Mutating a minibinder against a DUF2384 domain-containing protein

The target was a DUF2384 domain-containing protein from Pseudomonadaceae. Its site was mostly helical, combining a stretch near the N-terminus with later helices and nearby loops. The binder was a helical miniprotein of 78 residues.

Target sequence: MNVARETSTTALEALAQRVAEQASQAGLSAEAFAVPGTSMTLNELLHAARRAPLLRKRPLVCRALGISERTLRRWLHEPSAHLNPAQGERLLRLIVVSAHAEELFGSGVAAERWLTAPAMGLDRQVPLDLIKDSADYEQLTAFLTRLEYGVYQ

Starting binder: ERERRRRRLERLFAFVLRMIRFAIRLARYSDDPERIVRKVERFVDEALSPEGRERYEDRLERAGGRVDAVAFFLRLLA

Folding the sequences together gives this model.
């Protein structure tokens, strides 16, 4: 798992470098390609929330990130605020799991329903509650992989 | 014009690079990161091809230069 992740990130980094070189050779401004710092900004979350049905549901986002709705509302008034590293990881896990569930279950509605209800194959744990720490998350992703290959769970 | 053409091209490259960099972050949490690589490579090839470039430039211009990265990746990965 970690080897495949590392190999894949290296391939994507090489791809980004090749694309940036093409832009430079075309005489395009380096400023247009500036990358924000290492953390995800709240502005990025706000834009995602406007277009991704799962992320528009504030109670779901709050549960996934481990924050109150009051905290999320406060953040929405300060769009330059950054998620801390743990919150950023949880958001990225939510995005990956949501995409995987949507593919498996055929719609965003079905994916949301599965994410928020006890799952028999996870000892009746709620999948959304398993994204908060790495051990639970690996358990969740292993379960999704087994479903994808048709192994009965 | 030449200035408008340059701005459209800059917007396209910025969008493509942003999507690749977002994919790098997602790959660290995926159990099938090779699938992410394949889909992103296909996206880049399309977006920077002569025919695809115009289509994506038009889409980005209508959106004011912003496309929801999460919504894009949810559809791309599905």
């Amino acid at each position: 798992m970690n080897v495949a992740r590392e190999t894949s990130t290296t391939a994507l980094e090489a791809l980004a470098q090749r694309v940036a070189e093409q832009a430079s050779q075309a005489g395009l401004s380096a400023e247009a390609f500036a990358v924000p710092g290492t953390s995800m900004t709240l502005n990025e979350l706000l834009h995602a929330a406007r277009r991704a049905p799962l992320l528009r549901k504030r109670p779901l986002v709050c549960r996934a990130l481990g924050i109150s709705e009051r905290t999320l509302r406060r953040w929405l008034h300060e769009p330059s605020a950054h998620l801390n590293p743990a919150q950023g990881e949880r958001l990225l896990r939510l995005i990956v799991v949501s995409a995987h569930a949507e593919e498996l279950f055929g719609s965003g509605v079905a994916a949301e329903r599965w994410l928020t209800a006890p799952a028999m194959g996870l000892d009746r744990q709620v999948p959304l509650d398993l994204i908060k720490d790495s051990a639970d998350y690996e358990q969740l992703t292993a379960f999704l992989t087994r479903l994808e290959y048709g192994v009965y769970q | 014009e030449r200035e408008r053409r340059r701005r459209r091209l800059e917007r396209l490259f910025a969008f493509v690079l942003r999507m690749i960099r977002f994919a790098i972050r997602l790959a660290r949490y995926s159990d099938d990161p090779e699938r992410i690589v394949r889909k992103v490579e296909r996206f880049v090839d399309e977006a920077l091809s002569p025919e695809g470039r115009e289509r994506y430039e038009d889409r980005l211009e209508r959106a004011g230069g912003r496309v929801d990265a999460v919504a894009f990746f949810l559809r791309l990965l599905a």

Every structure and outcome here was computed, and none was measured in a laboratory. Each candidate was made from the best design so far, called the template, and compared with it.

1. Val37Leu enlarged a residue in the binder's second helix that rested against target Ser8 and Leu12. The predicted hold on the target was neither tighter nor looser. Leucine kept both neighbours and reached target Ala11, so an extra carbon apparently fitted but added little. The template stayed unchanged.

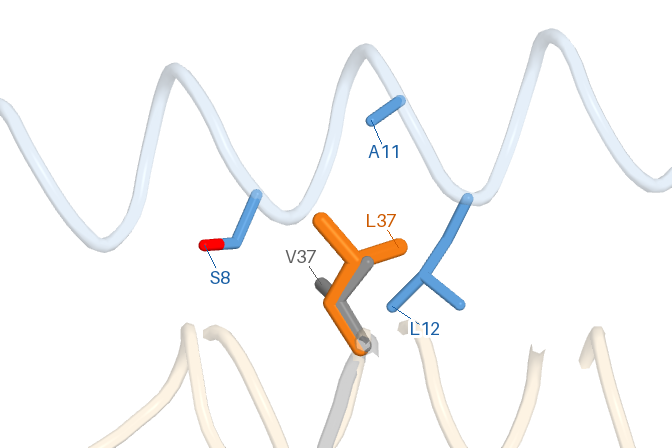
Val37Leu beside target Ser8, Ala11 and Leu12, with the old side chain gray, the new one orange and target residues blue. These views use one predicted model apiece and draw its polar contacts as dashes; some don't hold up in repeat predictions, and the text doesn't count them.

2. Ile20Arg, Arg25Phe and Leu77Met came together. Ile20 had lain among target Leu12, Leu15, Ala16 and Val19, while Arg25 met target Leu92 and Leu77 met target Ala99. Under these mutations, predicted binding was far worse, and the binder could not be placed reliably. A charge forced into the hydrophobic patch at position 20 was a plausible cause, though it was not tested alone.

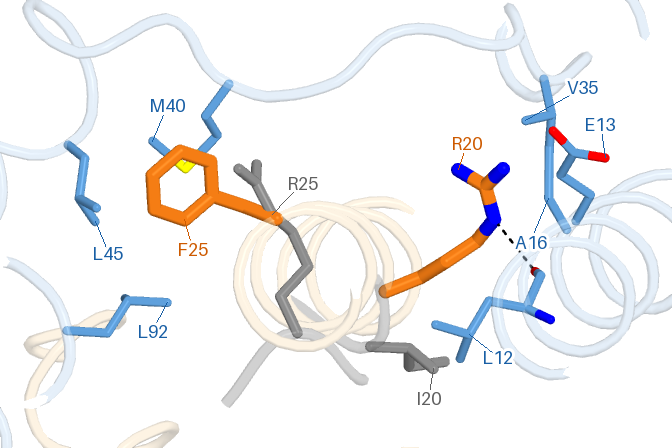
Ile20Arg and Arg25Phe with target Leu12, Ala16, Met40 and Leu92.

3. Tyr29Trp and Ser30Met altered the end of the binder's first helix. Tyr29 had touched target Glu89, Leu92 and Arg93, and the backbones of Tyr29 and Ser30 hydrogen-bonded to target Tyr137 and Arg5, respectively. When the pair was introduced, the modelled complex was weaker. Methionine kept its backbone bond, but the binder shifted and tryptophan only grazed target Arg5, suggesting that the larger ring did not fit the tyrosine's place.

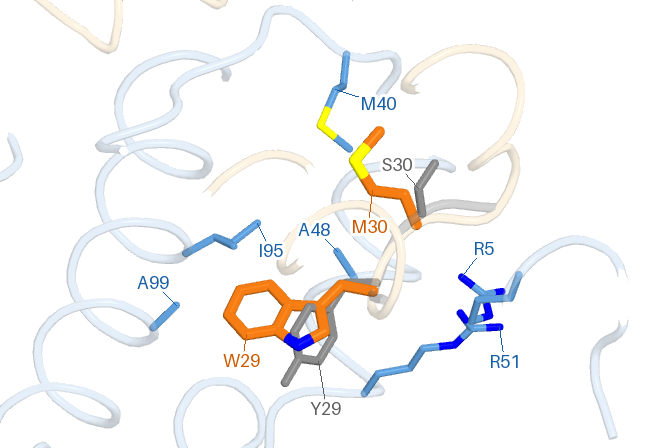
Tyr29Trp and Ser30Met with target Arg5, Met40 and Ile95, the old binder overlaid on the new pose.

4. Ala71Gln lengthened a residue in the binder's fourth helix that touched target Arg51. With it in place, the binder was predicted to match the template. Glutamine met target Ala52 instead, probably an even exchange, and was not kept.

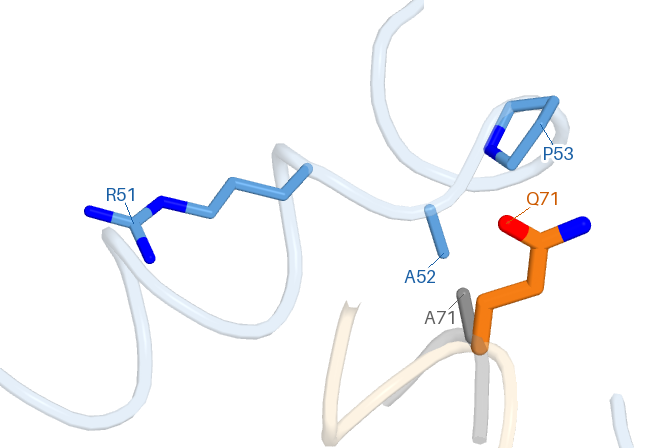
Ala71Gln with target Arg51, Ala52 and Pro53.

5. Val40Trp put a large ring where valine had touched target Leu12. The computed hold was about the same. Tryptophan only brushed target Leu12 and Leu15, so its bulk seemed to bury little extra surface. Valine remained in the template.

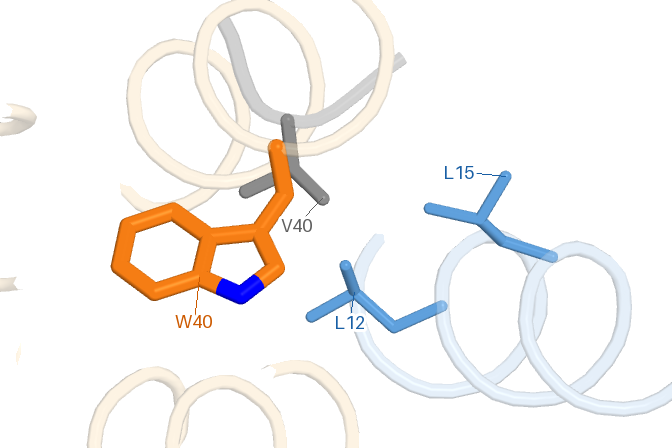
Val40Trp with target Leu12 and Leu15.

6. Ala27Val was paired with Val70Glu. Ala27 had just reached target Arg5, Thr9 and Leu12, and Val70 had rested on target Ala48. Under these mutations, predicted binding was better, and this candidate became the template. Val27 settled against target Arg5 and Ser8, while Glu70 had no lasting partner. Fuller packing at position 27 was the likelier reason, but the two effects were not separated.

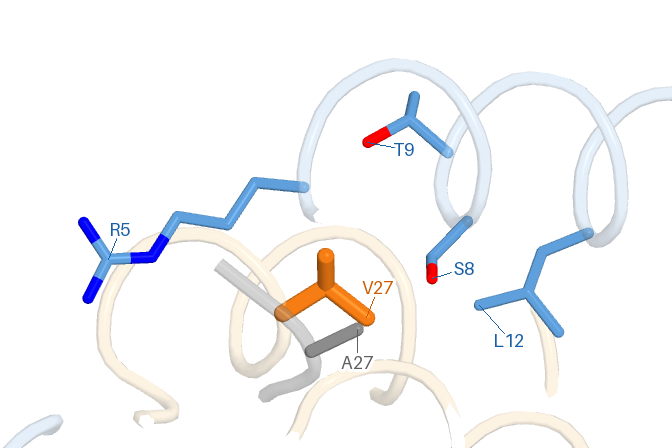
Ala27Val with target Arg5, Ser8, Thr9 and Leu12.

7. Arg75Ser removed a charge from the binder's fourth helix, at a position without a regular target contact. When it was introduced, the modelled complex was about as tight as before. Serine found no partner either, which probably explained the tolerance, and the template kept arginine.

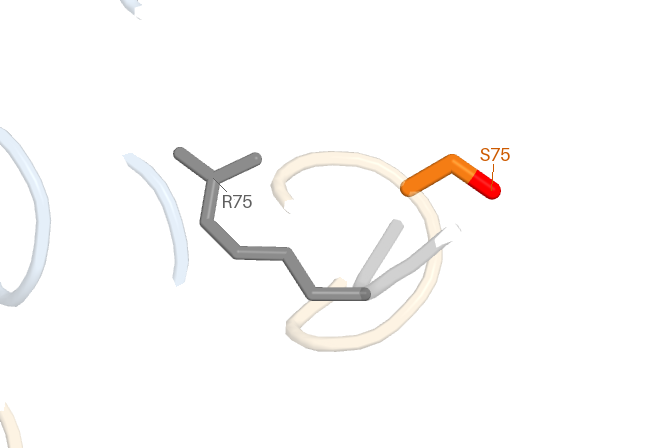
Arg75Ser, with the old binder overlaid on the new pose and no target residue near enough to draw.

8. Arg28Gln came with Ala69Pro. The Arg28 backbone had hydrogen-bonded to target Arg5, whereas Ala69 had no steady partner. With both in place, the binder was predicted to underperform the template. It moved, Gln28 scarcely reached target Arg5, and binder Leu26 left target Ile95 and Val96. Pro69 made no contact, but proline lacks the amide hydrogen that a helix uses and may have disturbed the fourth helix.

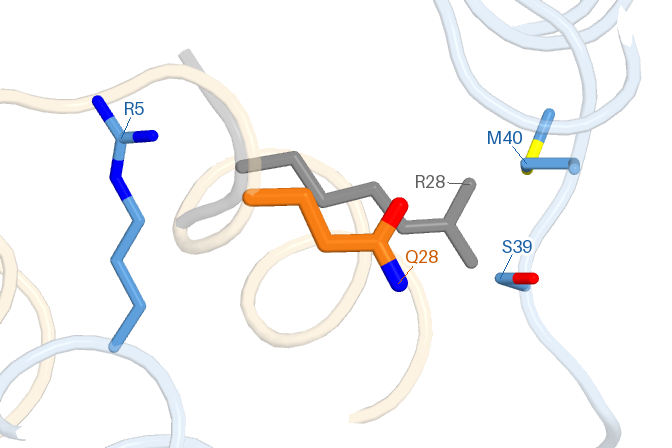
Arg28Gln with target Arg5, Ser39 and Met40, the old binder overlaid on the new pose.

9. Leu26Val, Leu48Asp and Phe72Tyr were combined. Leu26 had lain against target Ile95 and Val96, Leu48 had touched target Val19, and Phe72 had no stable target contact. The predicted hold was far looser. Val26 only grazed target Leu92, and Tyr72 stayed unengaged. Asp48 formed a salt bridge with target Arg18 and a hydrogen bond to target Gln22, but these probably could not repay the lost hydrophobic packing.

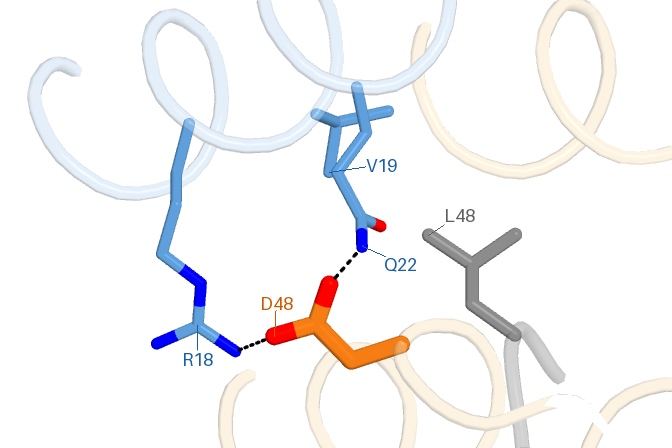
Leu48Asp with target Arg18, Val19 and Gln22.

10. Val37Trp replaced the valine lying against target Ser8 and Leu12. Under this mutation, computed binding was worse. Tryptophan met target Ala11 and Leu12, and the binder changed position. Since leucine had been tolerated here, the space seemed to allow modest growth but not a double ring.

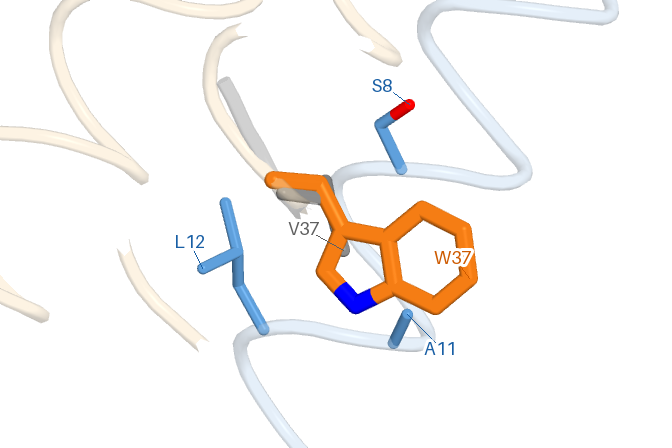
Val37Trp with target Ser8, Ala11 and Leu12, the old binder overlaid on the new pose.

11. Ile20Val trimmed the residue nestled among target Leu12, Leu15, Ala16 and Val19. When it was introduced, the complex was predicted to be essentially no different. Valine lost target Val19 but held the rest, suggesting that hydrophobic character mattered more than exact length. Isoleucine was retained.

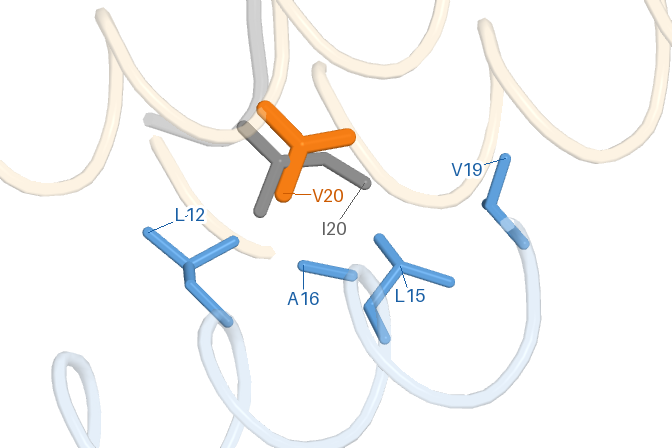
Ile20Val with target Leu12, Leu15, Ala16 and Val19.

12. Asp68His changed a fourth-helix residue that touched target Ala48. With histidine in place, the binder was expected to bind less well than the template. The new residue met target Thr38, Ser39 and Met40, hydrogen-bonding to that loop's backbone. The binder shifted, however, parting its Leu26 from target Ile95 and Val96 and its Tyr29 from target Leu92. The new contacts apparently cost more valuable ones.

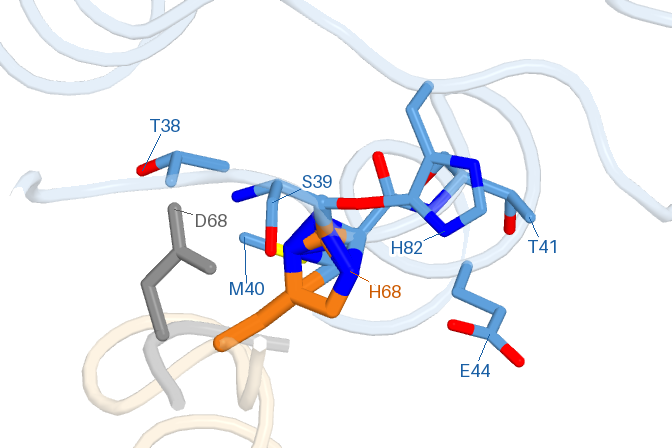
Asp68His with target Thr38, Ser39 and Met40, the old binder overlaid on the new pose.

13. Asp31Glu and Lys39Arg each preserved a charge. Asp31, in a binder loop, had touched target Thr141 and hydrogen-bonded to target Thr145, while Lys39 formed a salt bridge with target Glu103. The modelled hold was looser. Glu31 lay near the like-charged target Glu89, Arg39 had no steady partner, and binder Arg35 also lost its bridge to target Glu103. Repulsion and lost charge pairing may both have contributed.

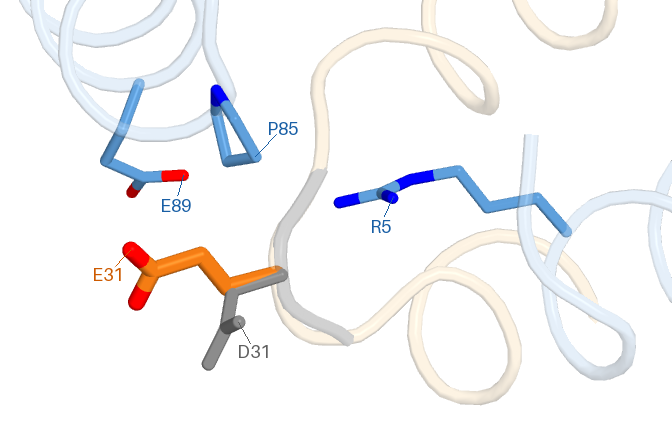
Asp31Glu with target Arg5, Pro85 and Glu89, the old binder overlaid on the new pose.

14. Leu26Met and Asp68Ala replaced the leucine on target Ile95 and Val96 and the aspartate on target Ala48. Under this pair, predicted binding was worse. In a shifted pose, Met26 met only target Leu92, Ala68 had no lasting contact, and binder Tyr29 and Asp31 lost their hydrogen bonds to the target. Either mutation could have caused the displacement.

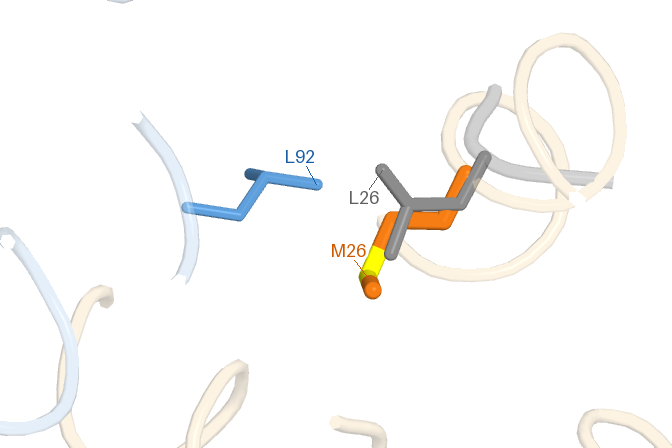
Leu26Met with target Leu92, the old binder overlaid on the new pose.

15. Glu34Lys and Phe72Trp changed a glutamate that skimmed target Ser8 and a phenylalanine with no regular target contact. When they were introduced, the computed complex was far weaker. Their own contacts were unchanged and did not explain this. The binder shifted and lost packing against target Phe33, Leu92 and Val96, perhaps because the larger ring rearranged its helices.

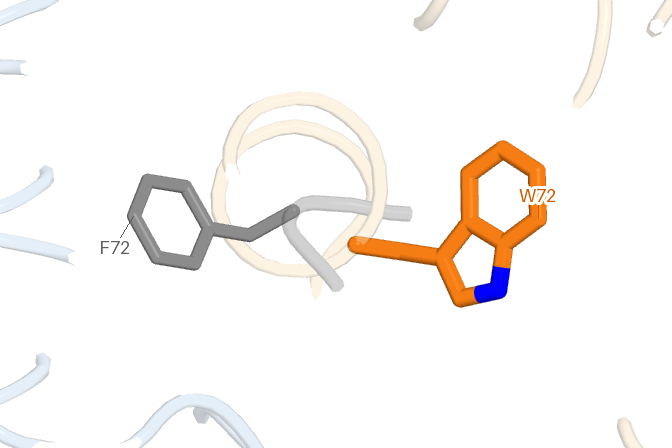
Phe72Trp, with the old binder overlaid on the new pose and no target residue near enough to draw.

16. Arg25Ile came with Arg66Tyr. In this template Arg25 hydrogen-bonded to the backbone of target Met40, and the loop residue Arg66 had no steady partner. With both in place, the binder was predicted to fall short of the template. Ile25 lay against target Met40 and Leu45, and Tyr66 brushed target Arg51. The binder moved and its Leu26 left target Ile95 and Val96, a loss that probably outweighed the new packing.

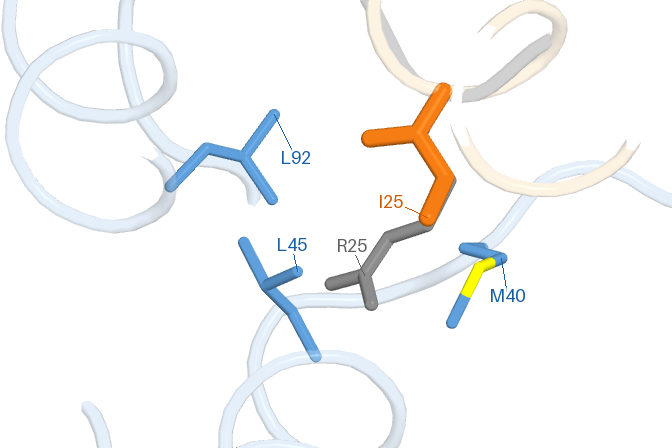
Arg25Ile with target Met40, Leu45 and Leu92, the old binder overlaid on the new pose.

17. Asp31Pro replaced the loop aspartate that touched target Thr141 and hydrogen-bonded to target Thr145. The predicted hold was tighter, and this candidate became the template. Proline nestled against target His100, Thr141 and Leu144. Unlike the glutamate tried earlier, it offered a compact nonpolar surface, and it may also have stiffened the loop in a suitable shape.

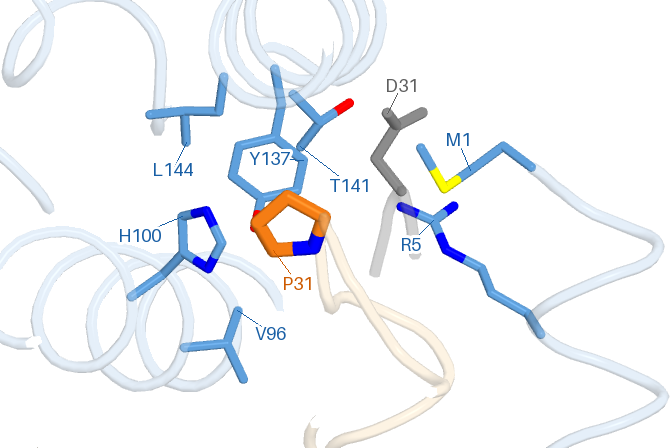
Asp31Pro with target His100, Tyr137, Thr141 and Leu144.

18. Ala14Tyr and Arg25His both lay in the binder's first helix. Ala14 had rested on target Phe33, while Arg25 now only skimmed target Ser39, Met40, Leu42 and Leu92. Under these mutations, modelled binding was worse. Tyr14 still met target Phe33 and His25 leaned on target Ser39, so the contacts offered no clear explanation.

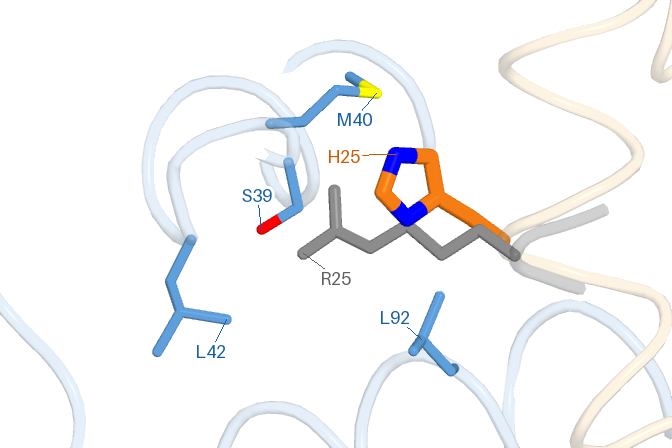
Arg25His with target Ser39, Met40, Leu42 and Leu92.

19. Glu10Ala, Leu26Met and Ala78Arg were combined. Glu10 had touched target Leu28 and Ala32, Leu26 lay on target Ile95 and Val96, and Ala78 grazed target Ala99 and Glu102. When they were introduced, the predicted complex was tighter, and all three were kept. Ala10 retained its neighbours, Met26 spanned target Leu92, Ile95 and Val96, and Arg78 reached target Ala52. Broader packing may have helped, but no mutation was isolated, and the same methionine had appeared in a weaker-ranked candidate, so any benefit from it seemed to depend on context.

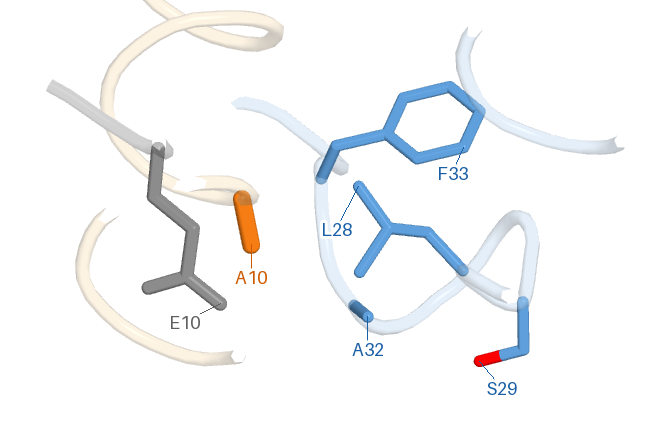
Glu10Ala with target Leu28, Ser29, Ala32 and Phe33.

Candidate 19 was the best design overall, carrying Glu10Ala, Leu26Met, Ala27Val, Asp31Pro, Val70Glu and Ala78Arg. It was predicted to bind far better than the starting design, and its interface was modelled with confidence.

Final binder: ERERRRRRLARLFAFVLRMIRFAIRMVRYSPDPERIVRKVERFVDEALSPEGRERYEDRLERAGGRVDAEAFFLRLLR

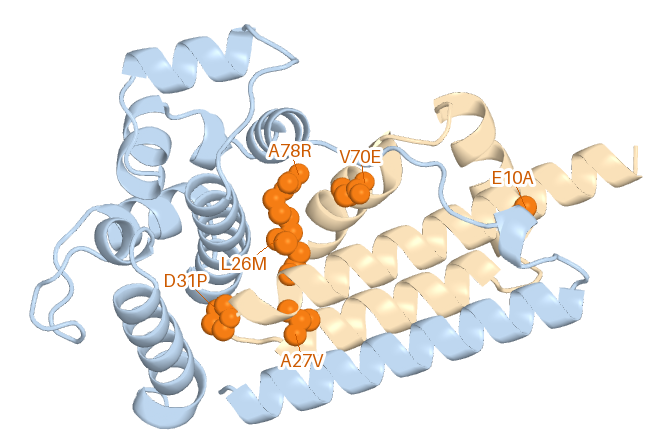
The final complex, with the target pale blue, the binder pale orange and side chains that differ from the start as orange spheres.

The predictions favored a hydrophobic face on the binder's first helix. Binder Phe13, Leu17, Ile20 and Ile24 covered a target surface running from Leu12 through Val19 to Phe33, although only position 20 was varied, and it accepted valine. Further along the binder, they favored leucine or methionine at 26 against target Ile95 and Val96, valine at 27 against target Arg5 and Ser8, and tyrosine at 29 beside target Leu92. Proline at 31 was the only gain traced to a single mutation. In the second helix, a modest aliphatic side chain suited position 37, and binder Arg35 supplied a positive charge for target Glu103.

The predictions disfavored tryptophan at binder position 37 and histidine at 68. With less certainty, because the mutations came in groups, they also disfavored charges at the hydrophobic positions 20 and 48, a shorter side chain at 26, larger rings at 29 and 72, glutamate at 31, proline at 69 and replacement of Arg25. Every candidate that pulled binder position 26 away from target Ile95 or Val96 was predicted to bind worse, whatever new contacts it made elsewhere.